Interviewer: The target is a DUF3168 domain-containing protein: MKDLSELEFSDLVYEKLENLYKNKPILSNPNTESKFPILELHTPLKSVNLTENGFPIRSTFQISITCWNEKQRQAMKMIDKVDKKLQELNFTRTNTSPAVYDPILQKYGITITFEVCYNSITTSFNLR

The starting nanobody, numbered sequentially, is: QVQLVESGGGLVQAGGTLKLSCAASGSISKFVTMAWYRQAPGKQRELVASIFGEVIKEYADSVKGRFTISKDNAENTLYLRMNSLKPEDTAVYYCKARVRRGNSLEDYWGQGTQVTVSS

Structure prediction before any mutation:
């Protein structure tokens, strides 16, 4: 049995997405020196759903990702690429935000949220 | 600094088996990812197999069912067992490790080991 931490989960998501675009994902808000298109990975959440003798057996991970691009439709297209990549790990997209224009960056951001179940016994991700 | 040294390459006839090893100079239980890549003459380096922590194994479609990635944390060694070898598996095989250092991820590569599969 092997538990998976939020940091380890974040590293996995980063590795899965790092080559989708020329600009590597960022872990904090973009600024005026950032280059686009870019993915912003937010801090994941972990909920332990089942324990045995105090050890986590089943956990649910949730992570949000903001797709930043020059135009709204370009940011929408980034969703499909992220979806395809994370579906390889049995992730499910549970939410999509409206596109938001950041007037300082002059860019559009769309935030999408994914969820996946982790099994500590099989050390695998399962569909919810 | 992580040093990676590959071994176990060589000449083998088609249909044969080889086991590659990658010895690491650090504790591999702390590594984010370990992987095998290969590069044939005139081609780009390609992913063969990866293992993320102790959890997720992924394989290139061309090697699924024939190759197995594994690691031994006590020996600090990554393995690639290659069964049913084909001439198109001929390449230099490289070990890669990804290590977290503070807030950054650093990649380290071995020097490679030659695998040649004769028909």
């Amino acid at each position: 049995m092997k538990d998976l931490s939020e940091l380890e989960f974040s590293d996995l998501v980063y590795e899965k997405l790092e080559n989708l675009y020329k600009n590597k994902p960022i872990l904090s808000n973009p600024n005026t020196e950032s280059k686009f298109p870019i993915l912003e990975l937010h801090t994941p959440l972990k909920s332990v759903n089942l324990t045995e003798n105090g050890f986590p057996i089943r956990s649910t991970f949730q992570i949000s990702i903001t797709c930043w691009n020059e135009k709204q439709r370009q940011a929408m297209k980034m969703i499909d690429k992220v979806d395809k990549k994370l579906q390889e790990l049995n992730f499910t997209r549970t939410n999509t935000s409206p596109a938001v224009y950041d007037p300082i960056l002059q860019k559009y951001g769309i935030t999408i949220t994914f969820e996946v179940c982790y099994n500590s016994i099989t050390t695998s991700f399962n569909l919810r | 600094q992580v040093q990676l040294v590959e071994s176990g390459g060589g000449l083998v006839q088609a249909g044969g088996t080889l086991k590659l090893s990658c010895a690491a100079s650090g504790s591999i239980s702390k590594f984010v990812t370990m992987a095998w890549y290969r590069q044939a003459p005139g081609k780009q380096r390609e992913l063969v197999a990866s293992i993320f922590g102790e959890v997720i194994k992924e394989y290139a479609d061309s090697v699924k069912g024939r190759f197995t990635i594994s690691k031994d944390n006590a020996e600090n060694t990554l393995y690639l067992r290659m069964n049913s070898l084909k001439p198109e598996d001929t390449a230099v095989y490289y070990c890669k490790a990804r290590v977290r250092r503070g807030n950054s991820l650093e990649d380290y590569w071995g020097q490679g080991t030659q695998v040649t599969v004769s028909s």

Designer: All structures and effects on binding here are computed predictions, not measurements.

Interviewer: The binder's Arg100, in CDR3, touches target Leu7 and forms a salt bridge with Asp11. How would you characterise R100N?

Designer: Predicted binding is severely impaired, and the mutant has no reliable pose. Asparagine is short and neutral, so it probably cannot replace arginine's reach or charge.

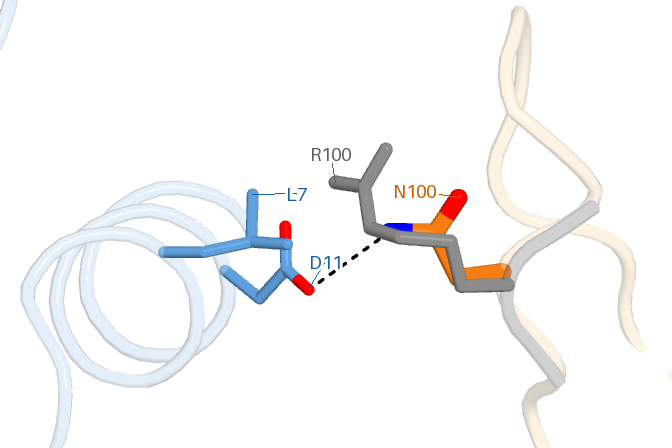
R100N beside target Leu7 and Asp11, with the old side chain gray, the new one orange and target residues blue. Dashes in these pictures mark polar contacts in a single prediction; some don't hold up in repeat predictions, and the text doesn't count them.

Interviewer: Binder Glu54, in CDR2, rests against target Lys2. Would E54I give me a better binder?

Designer: No, a worse one is predicted. Isoleucine still meets Lys2, but an acidic side chain likely suits that positive neighbour better.

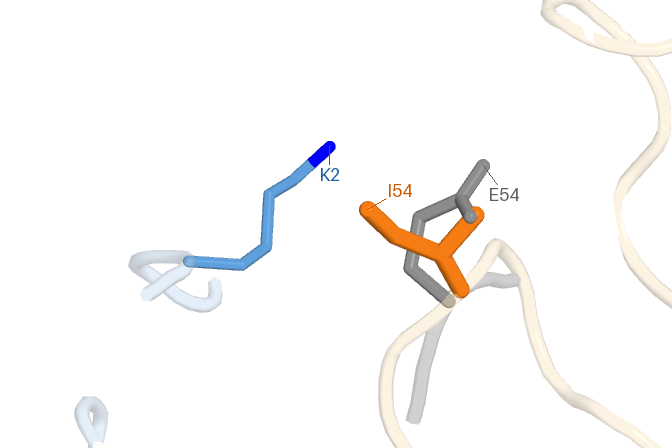
E54I beside target Lys2.

Interviewer: Binder Val32, in CDR1, contacts target Asp11. What does V32Y do to binding?

Designer: It sharply weakens predicted binding. No dependable pose emerges, perhaps because tyrosine is too bulky for valine's space.

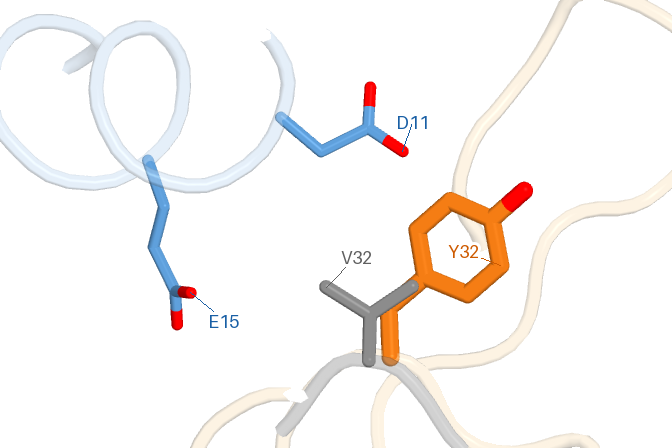
V32Y with target Asp11 and Glu15.

Interviewer: Binder Phe52, in CDR2, lies against target Glu8, Asp11 and Leu12. Is binding preserved, improved or reduced following F52V?

Designer: Greatly reduced in the prediction, with the binder's placement uncertain. Valine probably cannot cover the stretch of helix that the ring does.

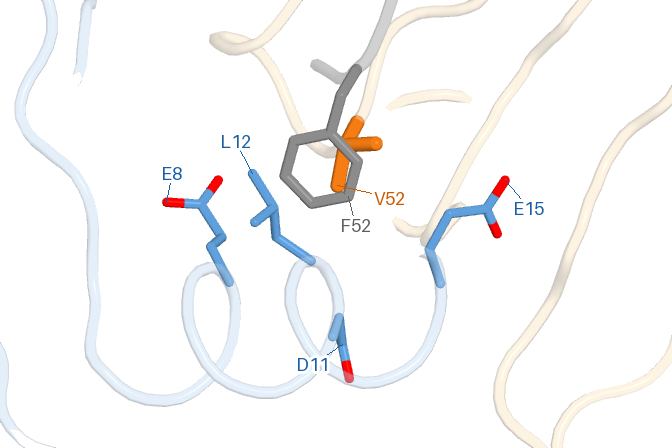
F52V with target Glu8, Asp11, Leu12 and Glu15.

Interviewer: Binder Phe31, in CDR1, has no consistent contact with the target. Does F31L leave binding intact?

Designer: Yes, and it is predicted to improve it. Leucine makes no lasting contact either, so the contacts don't explain the gain. This mutant becomes the template, the design that further replacements build on and are compared with.

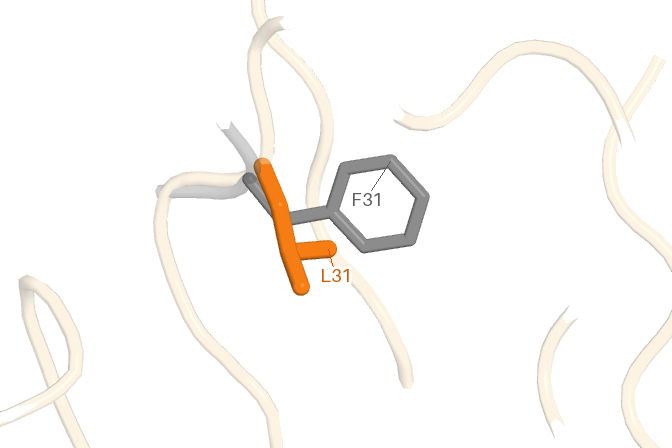
F31L, with no target residue close enough to draw.

Interviewer: Binder Gly53, in CDR2, only grazes target Lys2. Tell me whether G53F affects binding.

Designer: It seems to: modelled binding improves. The ring settles against target Lys2, Leu4 and Glu8, probably filling space that glycine leaves empty. Binder Val55 gains a backbone hydrogen bond to target Thr123, binder Ile56 reaches Leu4, and binder Phe52 shifts from target Glu8 and Asp11 to Glu15. G53F joins the template.

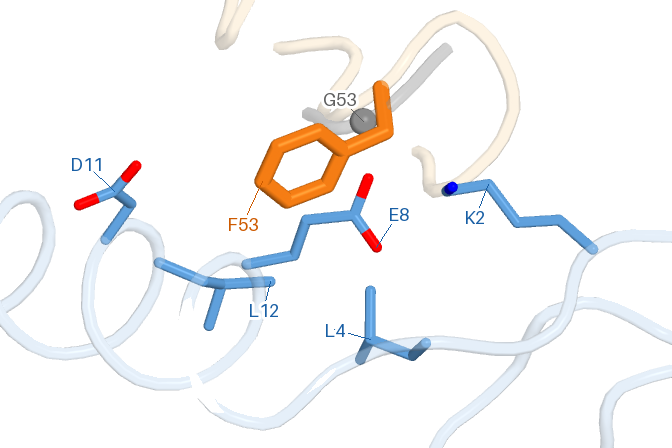
G53F with target Lys2, Leu4, Glu8, Asp11 and Leu12.

Interviewer: Binder Leu105, in CDR3, now leans on target Tyr14. What is the outcome of L105A?

Designer: Heavily impaired binding is predicted, without a trustworthy pose. Alanine is likely too short to keep the hydrophobic contact with that ring.

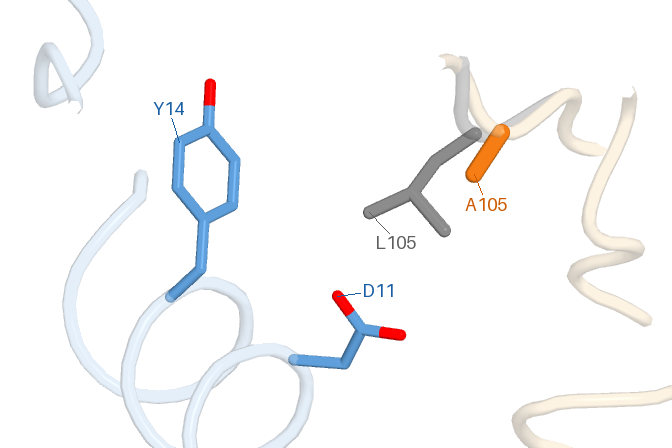
L105A with target Asp11 and Tyr14.

Interviewer: Binder Glu58, in CDR2, forms a salt bridge with target Lys16 and touches Leu89, but sits near the target's similarly charged Glu88. Would ordering E58S get me a better binder?

Designer: No, a worse one, by the prediction. Serine hydrogen-bonds to Lys16, while binder Arg98 loses a salt bridge to target Glu15 and binder Leu105 leaves Tyr14. Pairing with Lys16 seems to outweigh any repulsion from Glu88.

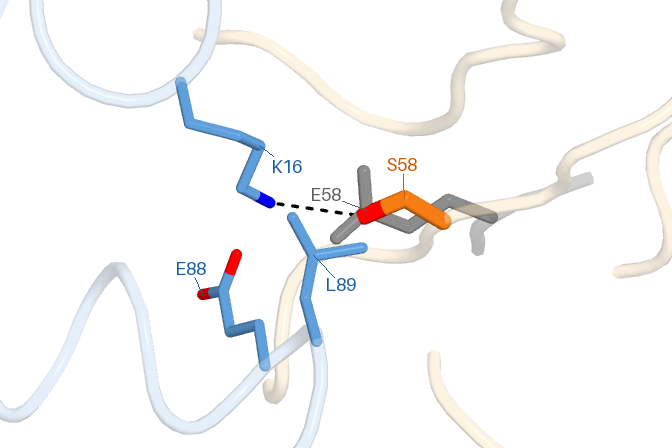
E58S with target Lys16, Glu88 and Leu89.

Interviewer: The template's Phe52 contacts target Leu12 and Glu15. What does F52Y do?

Designer: Nothing notable; predicted binding holds steady. Tyrosine keeps both contacts. Alongside the valine result, this suggests that the ring matters and the hydroxyl adds little. The template keeps phenylalanine.

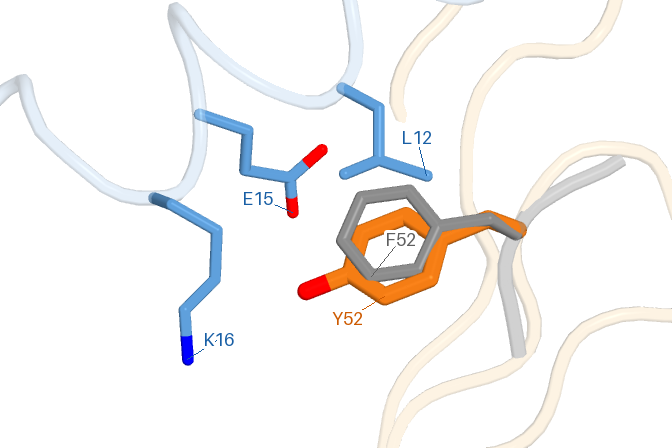
F52Y with target Leu12, Glu15 and Lys16.

Interviewer: Binder Phe53 sits against target Lys2, Leu4 and Glu8. Does F53H preserve, improve or reduce binding?

Designer: It reduces computed binding. Histidine keeps Lys2 and Glu8 but loses Leu4, and binder Phe52, Lys96 and Arg98 each give up an interaction with target Glu15. A smaller, more polar ring probably suits Leu4 less well.

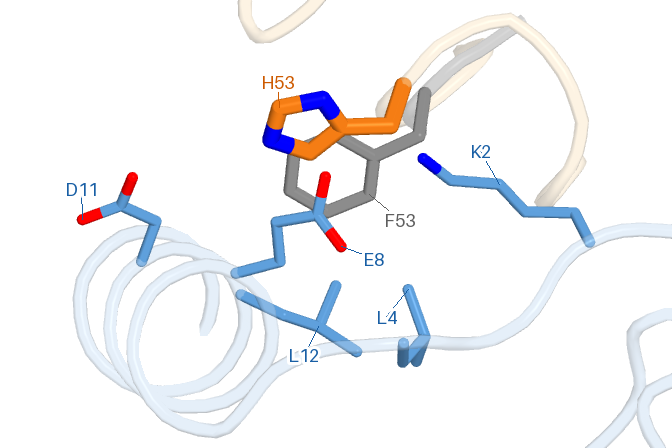
F53H with target Lys2, Leu4, Glu8, Asp11 and Leu12.

Interviewer: Binder Ile56, in CDR2, nestles among target Leu4, Tyr118 and Thr123. Does I56F leave binding intact?

Designer: No, it is expected to impair it. The ring adds target Leu12 and Phe125, but binder Phe53 loses Leu4, and binder Val55 loses both its contact with target Lys2 and its hydrogen bond to Thr123. The extra bulk may displace its neighbours.

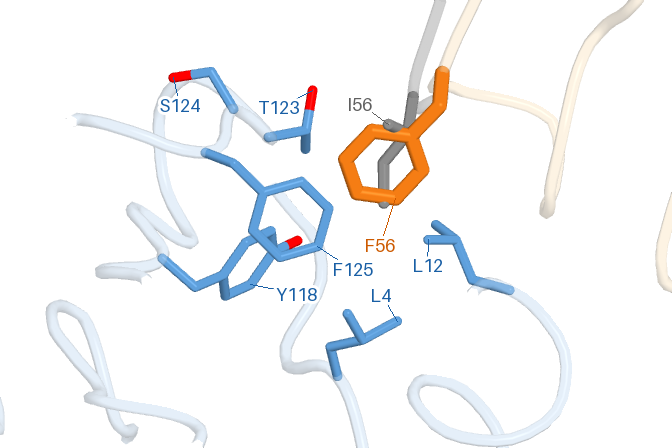
I56F with target Leu4, Leu12, Tyr118, Thr123, Ser124 and Phe125.

Interviewer: Binder Arg98, in CDR3, forms salt bridges with target Glu15 and Glu18. Does R98M affect binding?

Designer: It seems to: predicted binding improves. Methionine lies against target Tyr14 and Glu15. Binder Val32 and Leu105 pick up target Asp11, and binder Phe52 reaches target Lys16, though binder Thr33 loses its hydrogen bond to Glu15. Nonpolar contact with Tyr14 may be worth more than the bridges, especially with binder Lys96 available to pair with those glutamates. R98M enters the template.

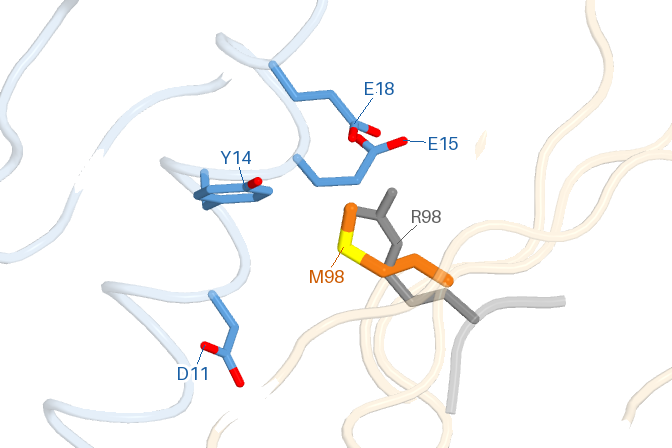
R98M with target Asp11, Tyr14, Glu15 and Glu18.

Interviewer: This template's Ile56 touches target Leu4, Tyr118, Thr123 and Phe125. How would you characterise I56F here?

Designer: Modelled binding is severely impaired. The ring again adds target Leu12 while binder Phe53 loses Leu4. Binder Phe52 trades target Glu15 and Lys16 for Asp11, and binder Glu58 comes near the negative Glu15. Crowding likely outweighs a new hydrogen bond from binder Tyr37 to target Asn19.

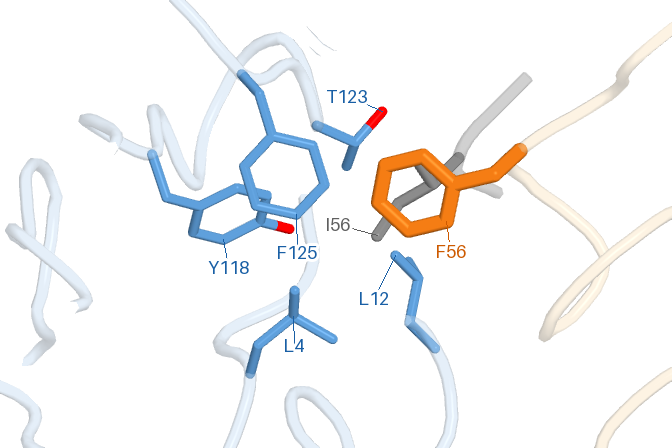
I56F with target Leu4, Leu12, Tyr118, Thr123 and Phe125.

Interviewer: Starting from those same Ile56 contacts, would I56M give me a better binder?

Designer: No, a worse one is expected. Methionine exchanges target Leu4 for Leu12, binder Val55 loses its hydrogen bond to target Thr123, and binder Glu58 fits less closely against target Lys16. Isoleucine's compact, branched shape may seat this loop better.

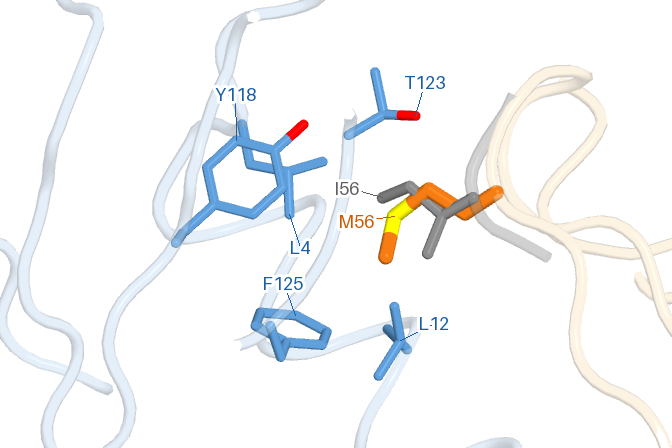
I56M with target Leu4, Leu12, Tyr118, Thr123 and Phe125.

Interviewer: Binder Lys96, in CDR3, makes salt bridges to target Glu15 and Glu18. What does K96H do to binding?

Designer: It weakens it in the prediction. Histidine touches Glu15 but forms neither bridge, probably because it is shorter and mostly uncharged. A new salt bridge between binder Asp107 and target Lys24 apparently cannot compensate.

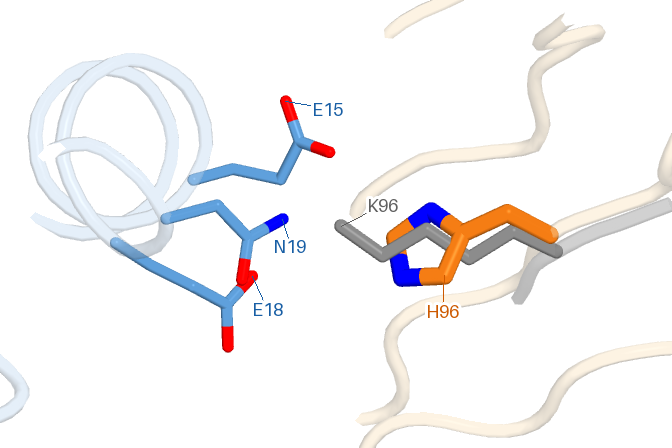
K96H with target Glu15, Glu18 and Asn19.

Interviewer: Binder Phe53 now contacts target Lys2, Leu4, Glu8 and Leu12. Is binding preserved, improved or reduced after F53Y?

Designer: Predicted binding is greatly reduced. Tyrosine keeps Lys2 and Glu8 and hydrogen-bonds to target Asp11, but loses both leucines, while binder Phe52 moves off target Glu15 and Lys16. Satisfying the hydroxyl may draw the ring away from the hydrophobic patch.

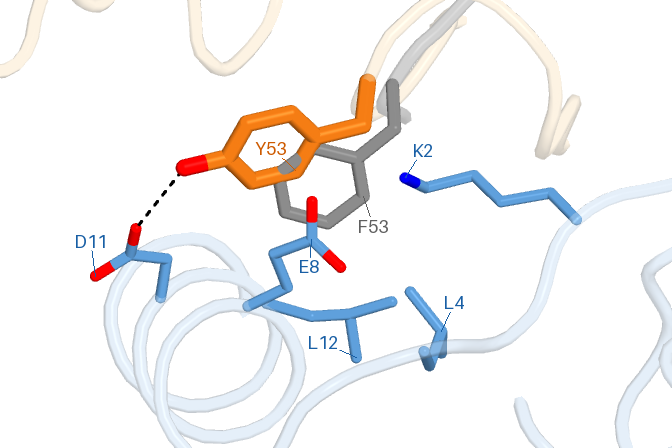
F53Y with target Lys2, Leu4, Glu8, Asp11 and Leu12.

Interviewer: From the same Phe53 contacts, does F53L leave binding intact?

Designer: No, it badly impairs computed binding. Leucine retains only target Glu8. Binder Phe52 again leaves Glu15 and Lys16, and binder Val32 loses target Asp11. Hydrophobicity alone seems insufficient without phenylalanine's reach and flat shape.

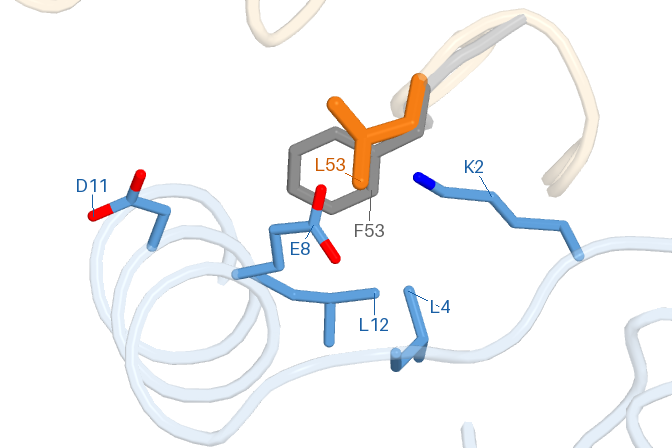
F53L with target Lys2, Leu4, Glu8, Asp11 and Leu12.

Interviewer: Which design comes out best overall?

Designer: F31L/G53F/R98M, which has a confidently modelled interface and is predicted to bind far better than the starting nanobody: QVQLVESGGGLVQAGGTLKLSCAASGSISKLVTMAWYRQAPGKQRELVASIFFEVIKEYADSVKGRFTISKDNAENTLYLRMNSLKPEDTAVYYCKAMVRRGNSLEDYWGQGTQVTVSS

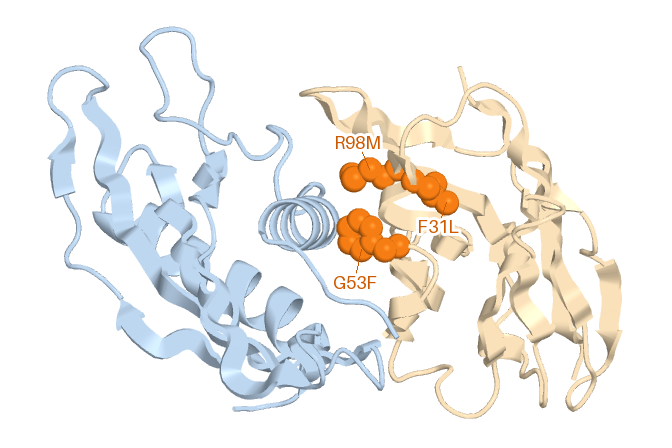
The final complex, with the target pale blue, the binder pale orange and the F31L/G53F/R98M side chains as orange spheres.

Interviewer: What does this target want from a binder?

Designer: The predictions favor a closely fitted, hydrophobic CDR2. That means phenylalanine or tyrosine at binder position 52, over target Leu12 and Glu15; phenylalanine at 53, reaching target Leu4 and Leu12; and isoleucine at 56, against target Leu4, Tyr118, Thr123 and Phe125. In CDR3, they favor Met98 and Leu105 around target Tyr14. Binder Leu31 is also preferred, for no evident reason.

Around these contacts, they favor complementary charges: binder Glu58 with target Lys16, binder Lys96 with target Glu15 and Glu18, and binder Arg100 with target Asp11. Binder Glu54 also fares better than isoleucine beside target Lys2.

They argue against shorter, neutral replacements for those salt-bridging residues, trimming binder positions 52 or 105, tyrosine at 32, phenylalanine or methionine at 56, and histidine, tyrosine or leucine at 53. In these models, a new contact tends not to pay when it costs CDR2 part of its hold on target Leu4.